# A nanobody against a flavodoxin-like domain

The target was a flavodoxin-like domain-containing protein, possibly just one domain of it. Its site spanned loops and helical segments, with leucines, prolines and a histidine set among acidic side chains.

Target sequence: MTKTIVLYFSSTGTTKQLAEIIANKLATEMVELKALEPYSPADLNWHDEQARTTIEQHEHHSRVPVDPQTLPDLTGYDQVIIGHPIWWGIPPRLIADTIDHLDLNGKVLAPFATSGGSTYSRSQSFIERTIQENNYQTTVKTGQILHNTNDVDQWLKAINFI

Starting nanobody (VHH): QLQLVESGGGLVQPGGSLRLSCEASGFILSLYDVGWYRQAPGKQRELVAWILKDGKPYYADSVKGRFTISRDNAKNTVYLQMNSLRPEDTAIYYCAAYIKPRGKFKLYWGKGTPVTVSS

In silico complex, binder last:
């Protein structure tokens, strides 16, 4: 049968909560991705033009290292769900570094995000571009902003995961 | 066939210095990201320092300003210069490299070298 794994990066815990809901519904493994250099509270000050996240997210095509110790072996998995917050309209740059280092050929990738006020379209383009840059043969599902269990159910049905 | 061999660990007093070495064999070190993790008794293994193949270094907050990672490509070796050592730096230090030996990235580990910081 189809085997799914849930990967997520979470700074404030919101993305983690949604990833837990998804993993429970699908009865699947869940893996937390961590930044190689952890983000401090000062780094997450969205009003500071000099904050690490502000600089990173505005630097075009940048990569921020994921801790390679947190990357899973995808052998035996067919579907990968990847959850992330939205920072300045796109995923944290470490999501691109994660994709660079995952063996996604022949697999399905389904992204989701948590956000208070963003749409997913720029994040979708970010992920699809990263897949293309790696020349992966990966089916990328349409991602969505998720707020609650109902959003999870609707999204998983829309992408044919349930 | 692929190996990472650490050396340079030992017993040192607080405030002292050590230089760890990690010699790689079976692959060209400069083509990959490499670095150091450590594991204290009863704790999870944690990042110490990492250097990308382009030469950009990263450090854990607990060691910034005290530790320096560097690479000697001619010797296929990565170093960790540890200055101003503290008792909380006591751990087994592991060299690690993130390598693509069969088209899949895999994290390879050395056997570790113990470092004890004690008066």
């Amino acid at each position: 049968m189809t085997k799914t794994i849930v990967l997520y990066f979470s700074s404030t815990g919101t993305t983690k909560q949604l990833a837990e809901i998804i993993a429970n519904k699908l009865a699947t493994e869940m893996v937390e991705l961590k930044a190689l250099e952890p983000y401090s509270p000062a780094d997450l000050n969205w009003h500071d033009e000099q904050a690490r996240t502000t600089i990173e997210q505005h630097e075009h095509h940048s990569r921020v290292p994921v801790d390679p110790q947190t990357l899973p072996d995808l052998t035996g998995y067919d579907q990968v769900i990847i959850g992330h917050p939205i920072w300045w309209g796109i995923p944290p740059r470490l999501i691109a570094d994660t994709i660079d280092h995952l063996d996604l050929n022949g697999k399905v990738l389904a992204p989701f995000a948590t956000s208070g006020g963003s749409t997913y379209s720029r994040s979708q383009s970010f992920i699809e571009r990263t897949i293309q840059e790696n020349n992966y043969q990966t089916t990328v599902k349409t991602g969505q902003i998720l707020h609650n269990t109902n959003d999870v159910d609707q999204w998983l049905k829309a992408i044919n995961f349930i | 066939q692929l190996q990472l061999v650490e050396s340079g660990g030992g017993l040192v007093q607080p405030g002292g210095s050590l230089r760890l070495s990690c010699e790689a064999s079976g692959f060209i070190l400069s083509l990959y990201d490499v670095g150091w993790y450590r594991q204290a008794p009863g704790k999870q293994r944690e990042l110490v320092a990492w250097i990308l193949k382009d030469g950009k270094p990263y450090y854990a907050d607990s060691v910034k300003g005290r530790f320096t990672i560097s690479r000697d490509n001619a010797k296929n070796t990565v170093y960790l210069q540890m200055n101003s050592l503290r008792p909380e730096d006591t751990a087994i230090y592991y060299c690690a490299a993130y390598i693509k030996p069969r088209g899949k990235f895999k994290l390879y580990w050395g056997k570790g070298t113990p470092v004890t910081v004690s008066s």

All structures and outcomes here were computed, and none was measured. Numbering runs sequentially along each chain and follows no antibody scheme.

In the starting design, the binder's framework supplied the polar contacts: Y37 hydrogen-bonded to target D67, R45 to target Q69, and K64 formed a salt bridge with target E37. Framework L47 and the CDR2 residues W50, L52 and Y58 together covered target L36, E37, P65 and P68. From CDR3, Y98, K104, F105 and L107 lay across target P68, Q69, L71, H101 and D103.

## The CDR2 and CDR3 faces

In the first step, due to Y58→L/L107→K, the predicted interaction was severely undermined, and the start remained the current lead. Binder Y58 had rested against target L36, E37 and P65, and L107 against target P68 and Q69, but the variant could not be placed reliably. Losing a broad ring or putting a charge against a proline could each have been costly.

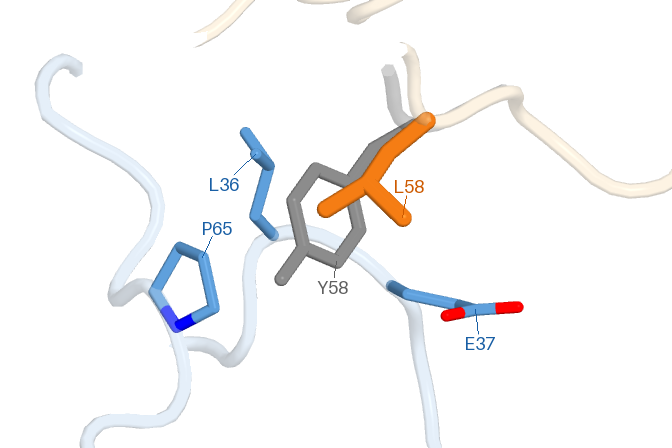
Y58→L laid onto the earlier pose beside target L36, E37 and P65, with the old side chain gray, the new one orange and target residues blue. The close-ups each come from a single predicted structure, whose polar contacts are dashed; the text follows the consensus of the predictions, so the two can differ.

D33→T/Y98→F/L107→D left the binder's modeled hold far looser than that of the start, and none of the three was kept. In CDR1, D33 had only grazed target H101, whereas binder Y98 had lain against target P68, L71 and H101. No dependable arrangement emerged. A charge at binder position 107 was common to both steps, making it a suspect, though neither step isolated it.

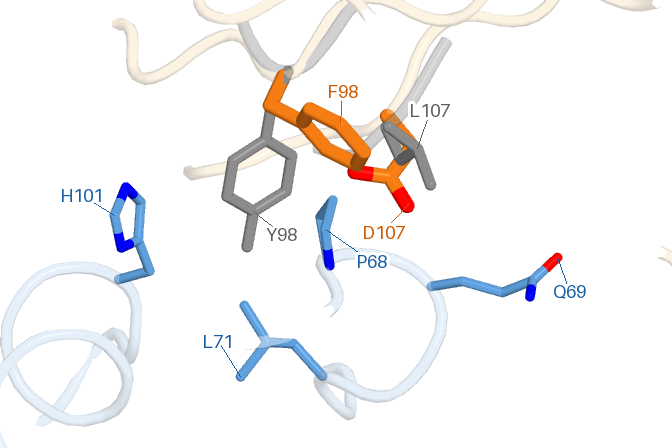
Y98→F/L107→D laid onto the earlier pose, with target P68, Q69, L71 and H101.

When Y58→F/Y98→H/K104→E was modeled, the complex was stabilized, and this variant became the current lead. Binder F58 kept the tyrosine's partners, suggesting that the hydroxyl was dispensable. H98 retained target P68 and H101 but no longer reached L71. E104 lay against target D103, as the lysine had, now bringing like charges together. These contacts did not explain the gain.

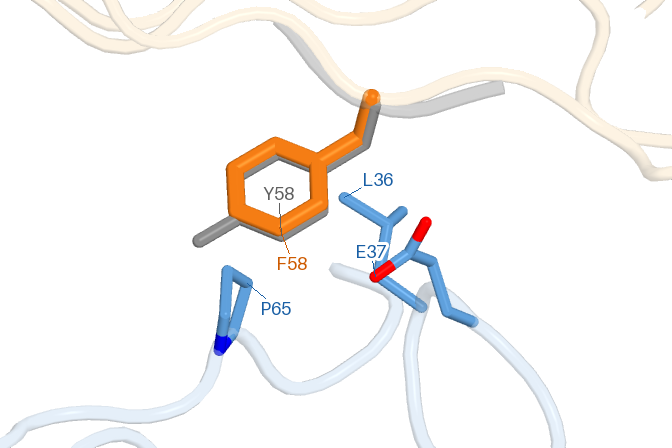
Y58→F with target L36, E37 and P65.

With F105→H in place, the binder was predicted to bind less well. The phenylalanine had leaned on target H101, and the histidine touched both H101 and L102. Elsewhere, however, binder L52 came away from target P65, and E104 lost its packing against target D103. The smaller, more polar ring may have seated CDR3 less favorably, and F105 stayed.

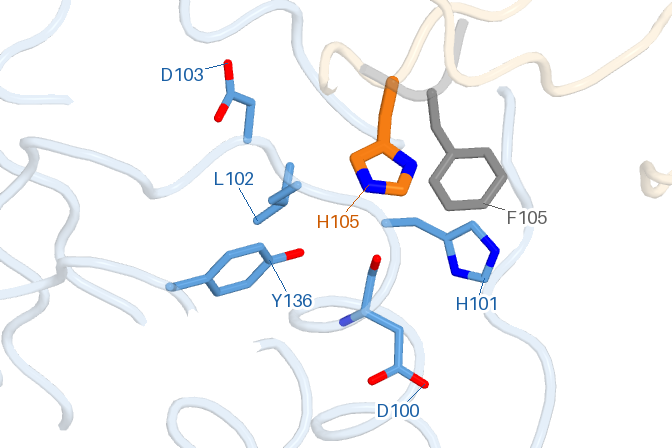
F105→H with target D100, H101, L102, D103 and Y136.

Under F105→M/L107→Q, computed affinity fell sharply, and the binder had no well-defined position. A flexible chain replaced the ring against target H101, while a polar amide replaced the leucine against target P68 and Q69. Both could have weakened the nonpolar packing of CDR3, in shares that could not be separated.

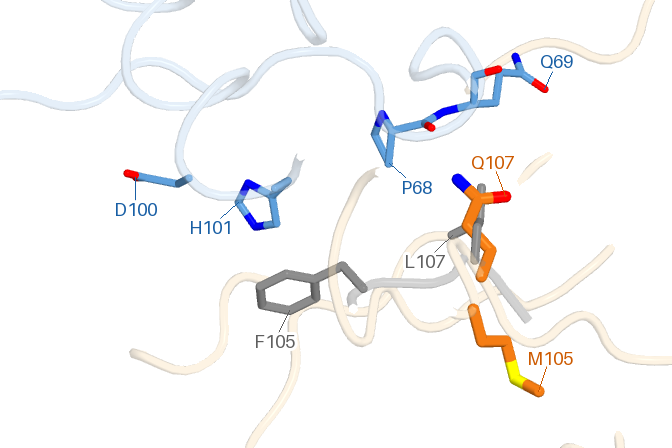
F105→M/L107→Q laid onto the earlier pose, with target P68, Q69, D100 and H101.

Due to E104→F/L107→I, the modeled interaction was greatly weakened, leaving no trustworthy contacts to read. Isoleucine is as nonpolar as leucine but branches nearer the backbone, so it might have fitted target P68 and Q69 poorly. Equally, a phenyl ring might have been ill suited to the polar surroundings of target D103.

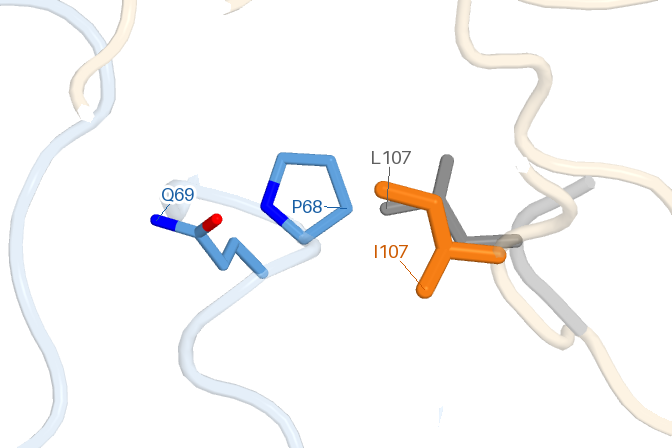
L107→I with target P68 and Q69.

## CDR2 and the leucine and proline patch

L52→W/F58→L/K106→E left the predicted hold much looser than the current lead's, and the binder shifted on the target. Where L52 had touched target P65, W52 lay against target P68, L71 and H101 and hydrogen-bonded to H101. Binder L58 kept target L36 and P65 but exchanged E37 for P68. K106 had only brushed target D73, and E106 found no lasting partner.

In the shift, binder R45 lost its backbone hydrogen bond to target Q69, W50 left target L36, and H98 left target P68. Binder Y37 gained a bond to the Q69 backbone, but binder D61 approached the like charge of target E37. The new contacts apparently did not repay the disturbance of the old ones.

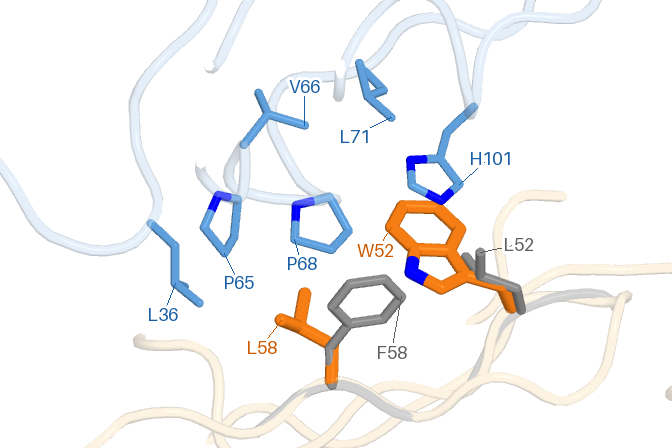
L52→W/F58→L with the old binder laid onto the new pose, showing target L36, P65, V66, P68, L71 and H101.

When W50→Y/F58→W was modeled, the complex was strongly destabilized and its geometry became uncertain. Binder W50 had spanned target L36 and P68, sharing L36 with F58. Both positions remained aromatic, but one ring shrank as the other grew, which suggested that this patch was sensitive to shape as well as chemistry.

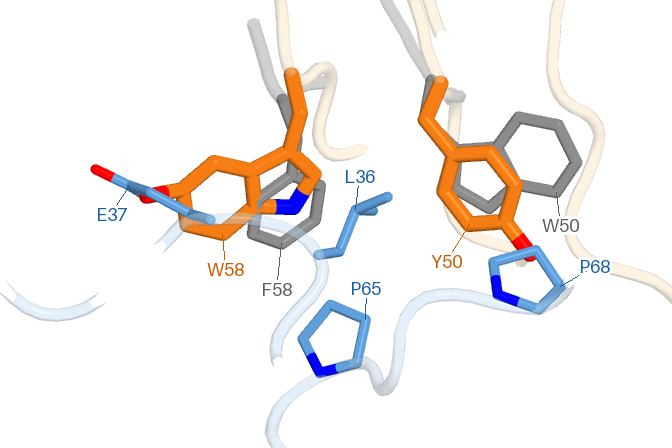
W50→Y/F58→W with target L36, E37, P65 and P68.

With W50→F/F105→W/L107→F in place, the binder was expected to bind far worse, and no convincing complex formed. The replacements reduced the ring over target L36 and P68 while adding bulk at the positions facing target H101 and Q69. Hydrophobic character alone seemed insufficient, but this step could not show which replacement did the damage.

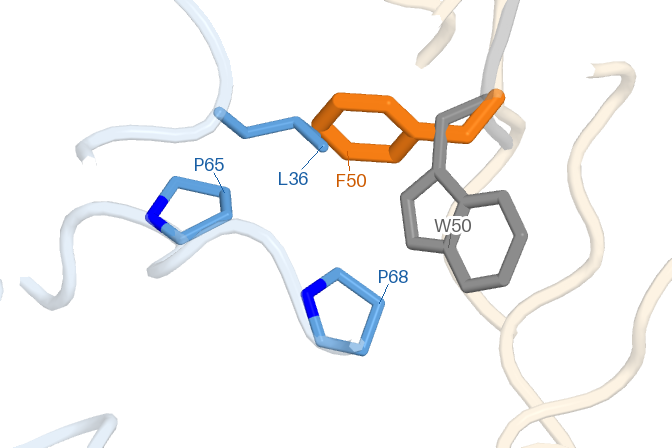
W50→F laid onto the earlier pose, with target L36, P65 and P68.

Under F58→E alone, predicted affinity dropped steeply, and the binder's placement was unreliable. The phenyl ring had covered target L36, E37 and P65. Glutamate probably failed on two counts, offering little nonpolar surface to the leucine and proline and bringing a negative charge toward E37.

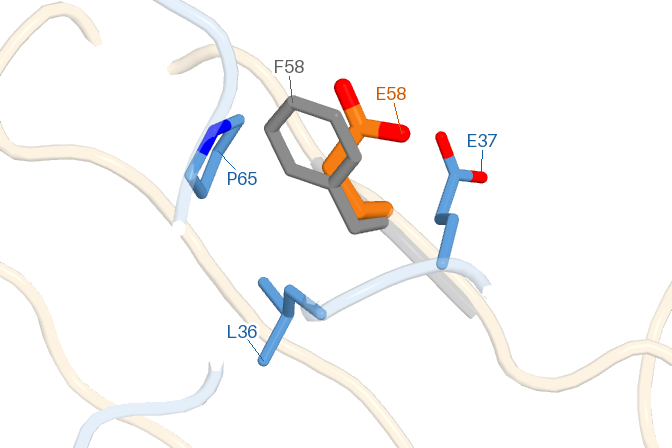
F58→E laid onto the earlier pose, with target L36, E37 and P65.

## CDR3 at the acidic edge, and its CDR2 partners

Due to L52→F/F105→T, the computed interaction was badly undermined, with no clear binding orientation. Binder L52 had met target P65, and F105 target H101. Threonine may have been too short to stand in for the ring, although the added bulk at position 52 could also have contributed.

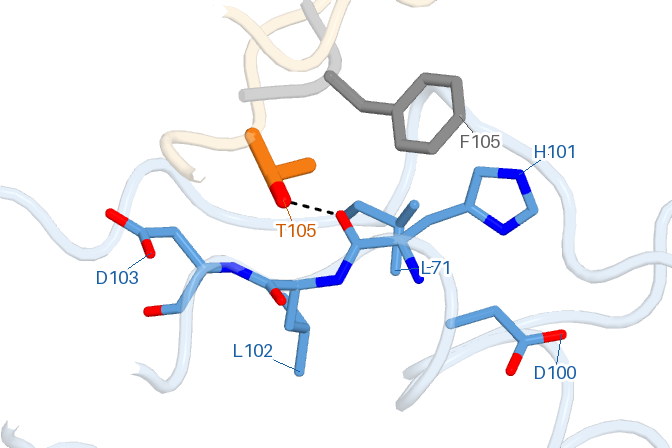
F105→T with target L71, D100, H101, L102 and D103.

E104→N left the modeled hold about as it was. The asparagine still lay against target D103 and replaced the like-charge pairing with a hydrogen bond, while binder L52 lost touch with target P65. The changes may have offset each other, or the repulsion may have cost little. The current lead kept E104.

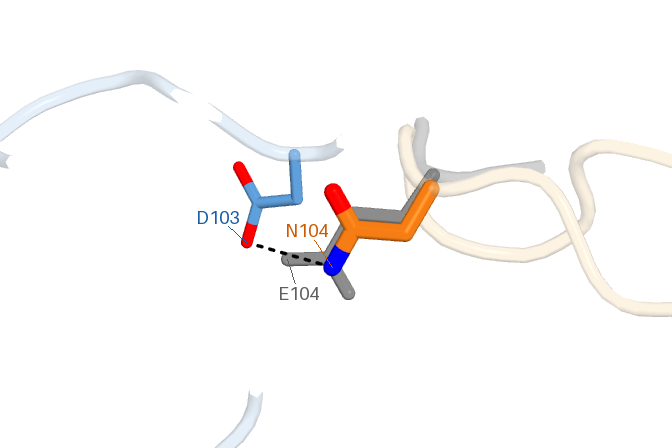
E104→N with target D103.

When F105→W was modeled by itself, the complex was stabilized, giving a new current lead. The tryptophan preserved the contact with target H101, hydrogen-bonded to the backbone of target D100, and used its own backbone to bond to target D103. The charge of binder E104 also no longer sat close to D103. An indole offers both a broad face and a hydrogen-bond donor, which probably suited this spot. The earlier loss with W105 therefore seemed to stem from W50→F, L107→F or the combination.

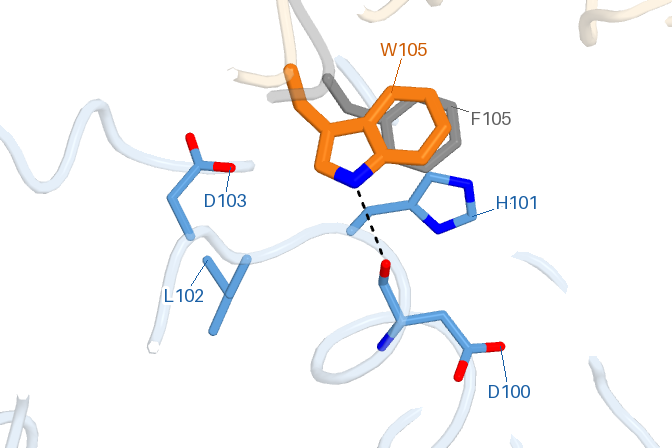
F105→W with target D100, H101, L102 and D103.

With I99→G/E104→K in place, the binder was predicted to bind better still, and both replacements were carried forward. E104 had simply rested against target D103; the lysine kept that contact and added a salt bridge to target D73 and a hydrogen bond to target T75. Binder W105 now also leaned on D103. Neither residue at position 99 contacted the target steadily. Because the starting K104 had lacked these polar bonds, glycine or the earlier replacements may have helped the loop present it.

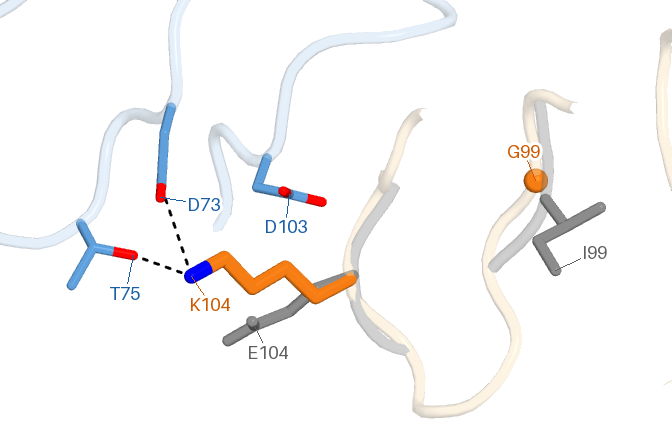
I99→G/E104→K with target D73, T75 and D103.

Under W50→M/K104→D, computed affinity fell far below that of the current lead, and the binder could not be positioned with any certainty. Methionine removed the ring over target L36 and P68. Aspartate gave up the lysine's salt bridge and put a short acidic side chain at the position facing target D73, T75 and D103. Either could have accounted for the loss.

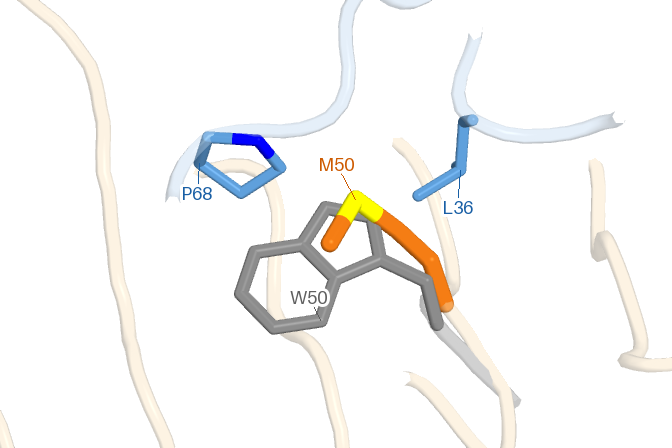
W50→M with target L36 and P68.

## The whole interface

The best design was the one produced by I99→G/E104→K. It differed from the start by Y58→F/Y98→H/I99→G/F105→W, position 104 having returned to lysine. Its predicted binding was far better than the start's, and its interface was modeled with confidence.

Final sequence: QLQLVESGGGLVQPGGSLRLSCEASGFILSLYDVGWYRQAPGKQRELVAWILKDGKPFYADSVKGRFTISRDNAKNTVYLQMNSLRPEDTAIYYCAAHGKPRGKWKLYWGKGTPVTVSS

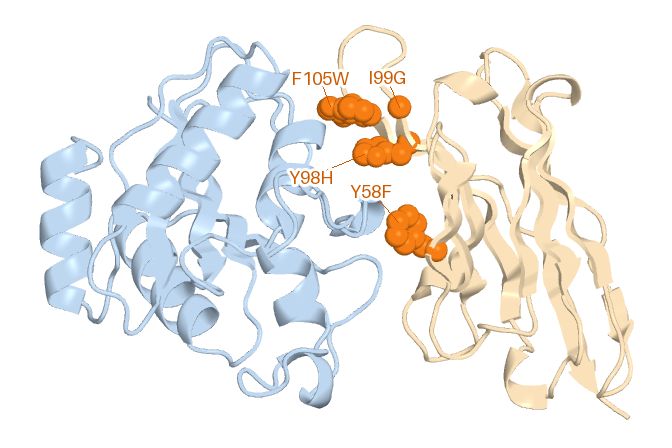
The whole final complex, with the target pale blue, the binder pale orange and side chains that differ from the start as orange spheres.

The predictions favored a binder that covered target L36, P65 and P68 with well-fitted nonpolar side chains: tryptophan at 50, phenylalanine or tyrosine at 58, and leucine at 107, supported by binder L47 and H98. Every replacement of W50 or L107 accompanied a large predicted loss, though always alongside other changes. Framework Y37, R45 and K64, never varied, supplied polar bonds to target D67, Q69 and E37, and framework W109 rested against Q69.

At target D100 to D103, the predictions favored tryptophan at binder position 105 over phenylalanine, and phenylalanine over histidine. They also favored lysine at 104, reaching target D73 and T75, together with glycine at 99. They argued most directly against glutamate at 58 and, less cleanly, against polar or charged residues at 107, smaller side chains at 50 and bulky rings at 52.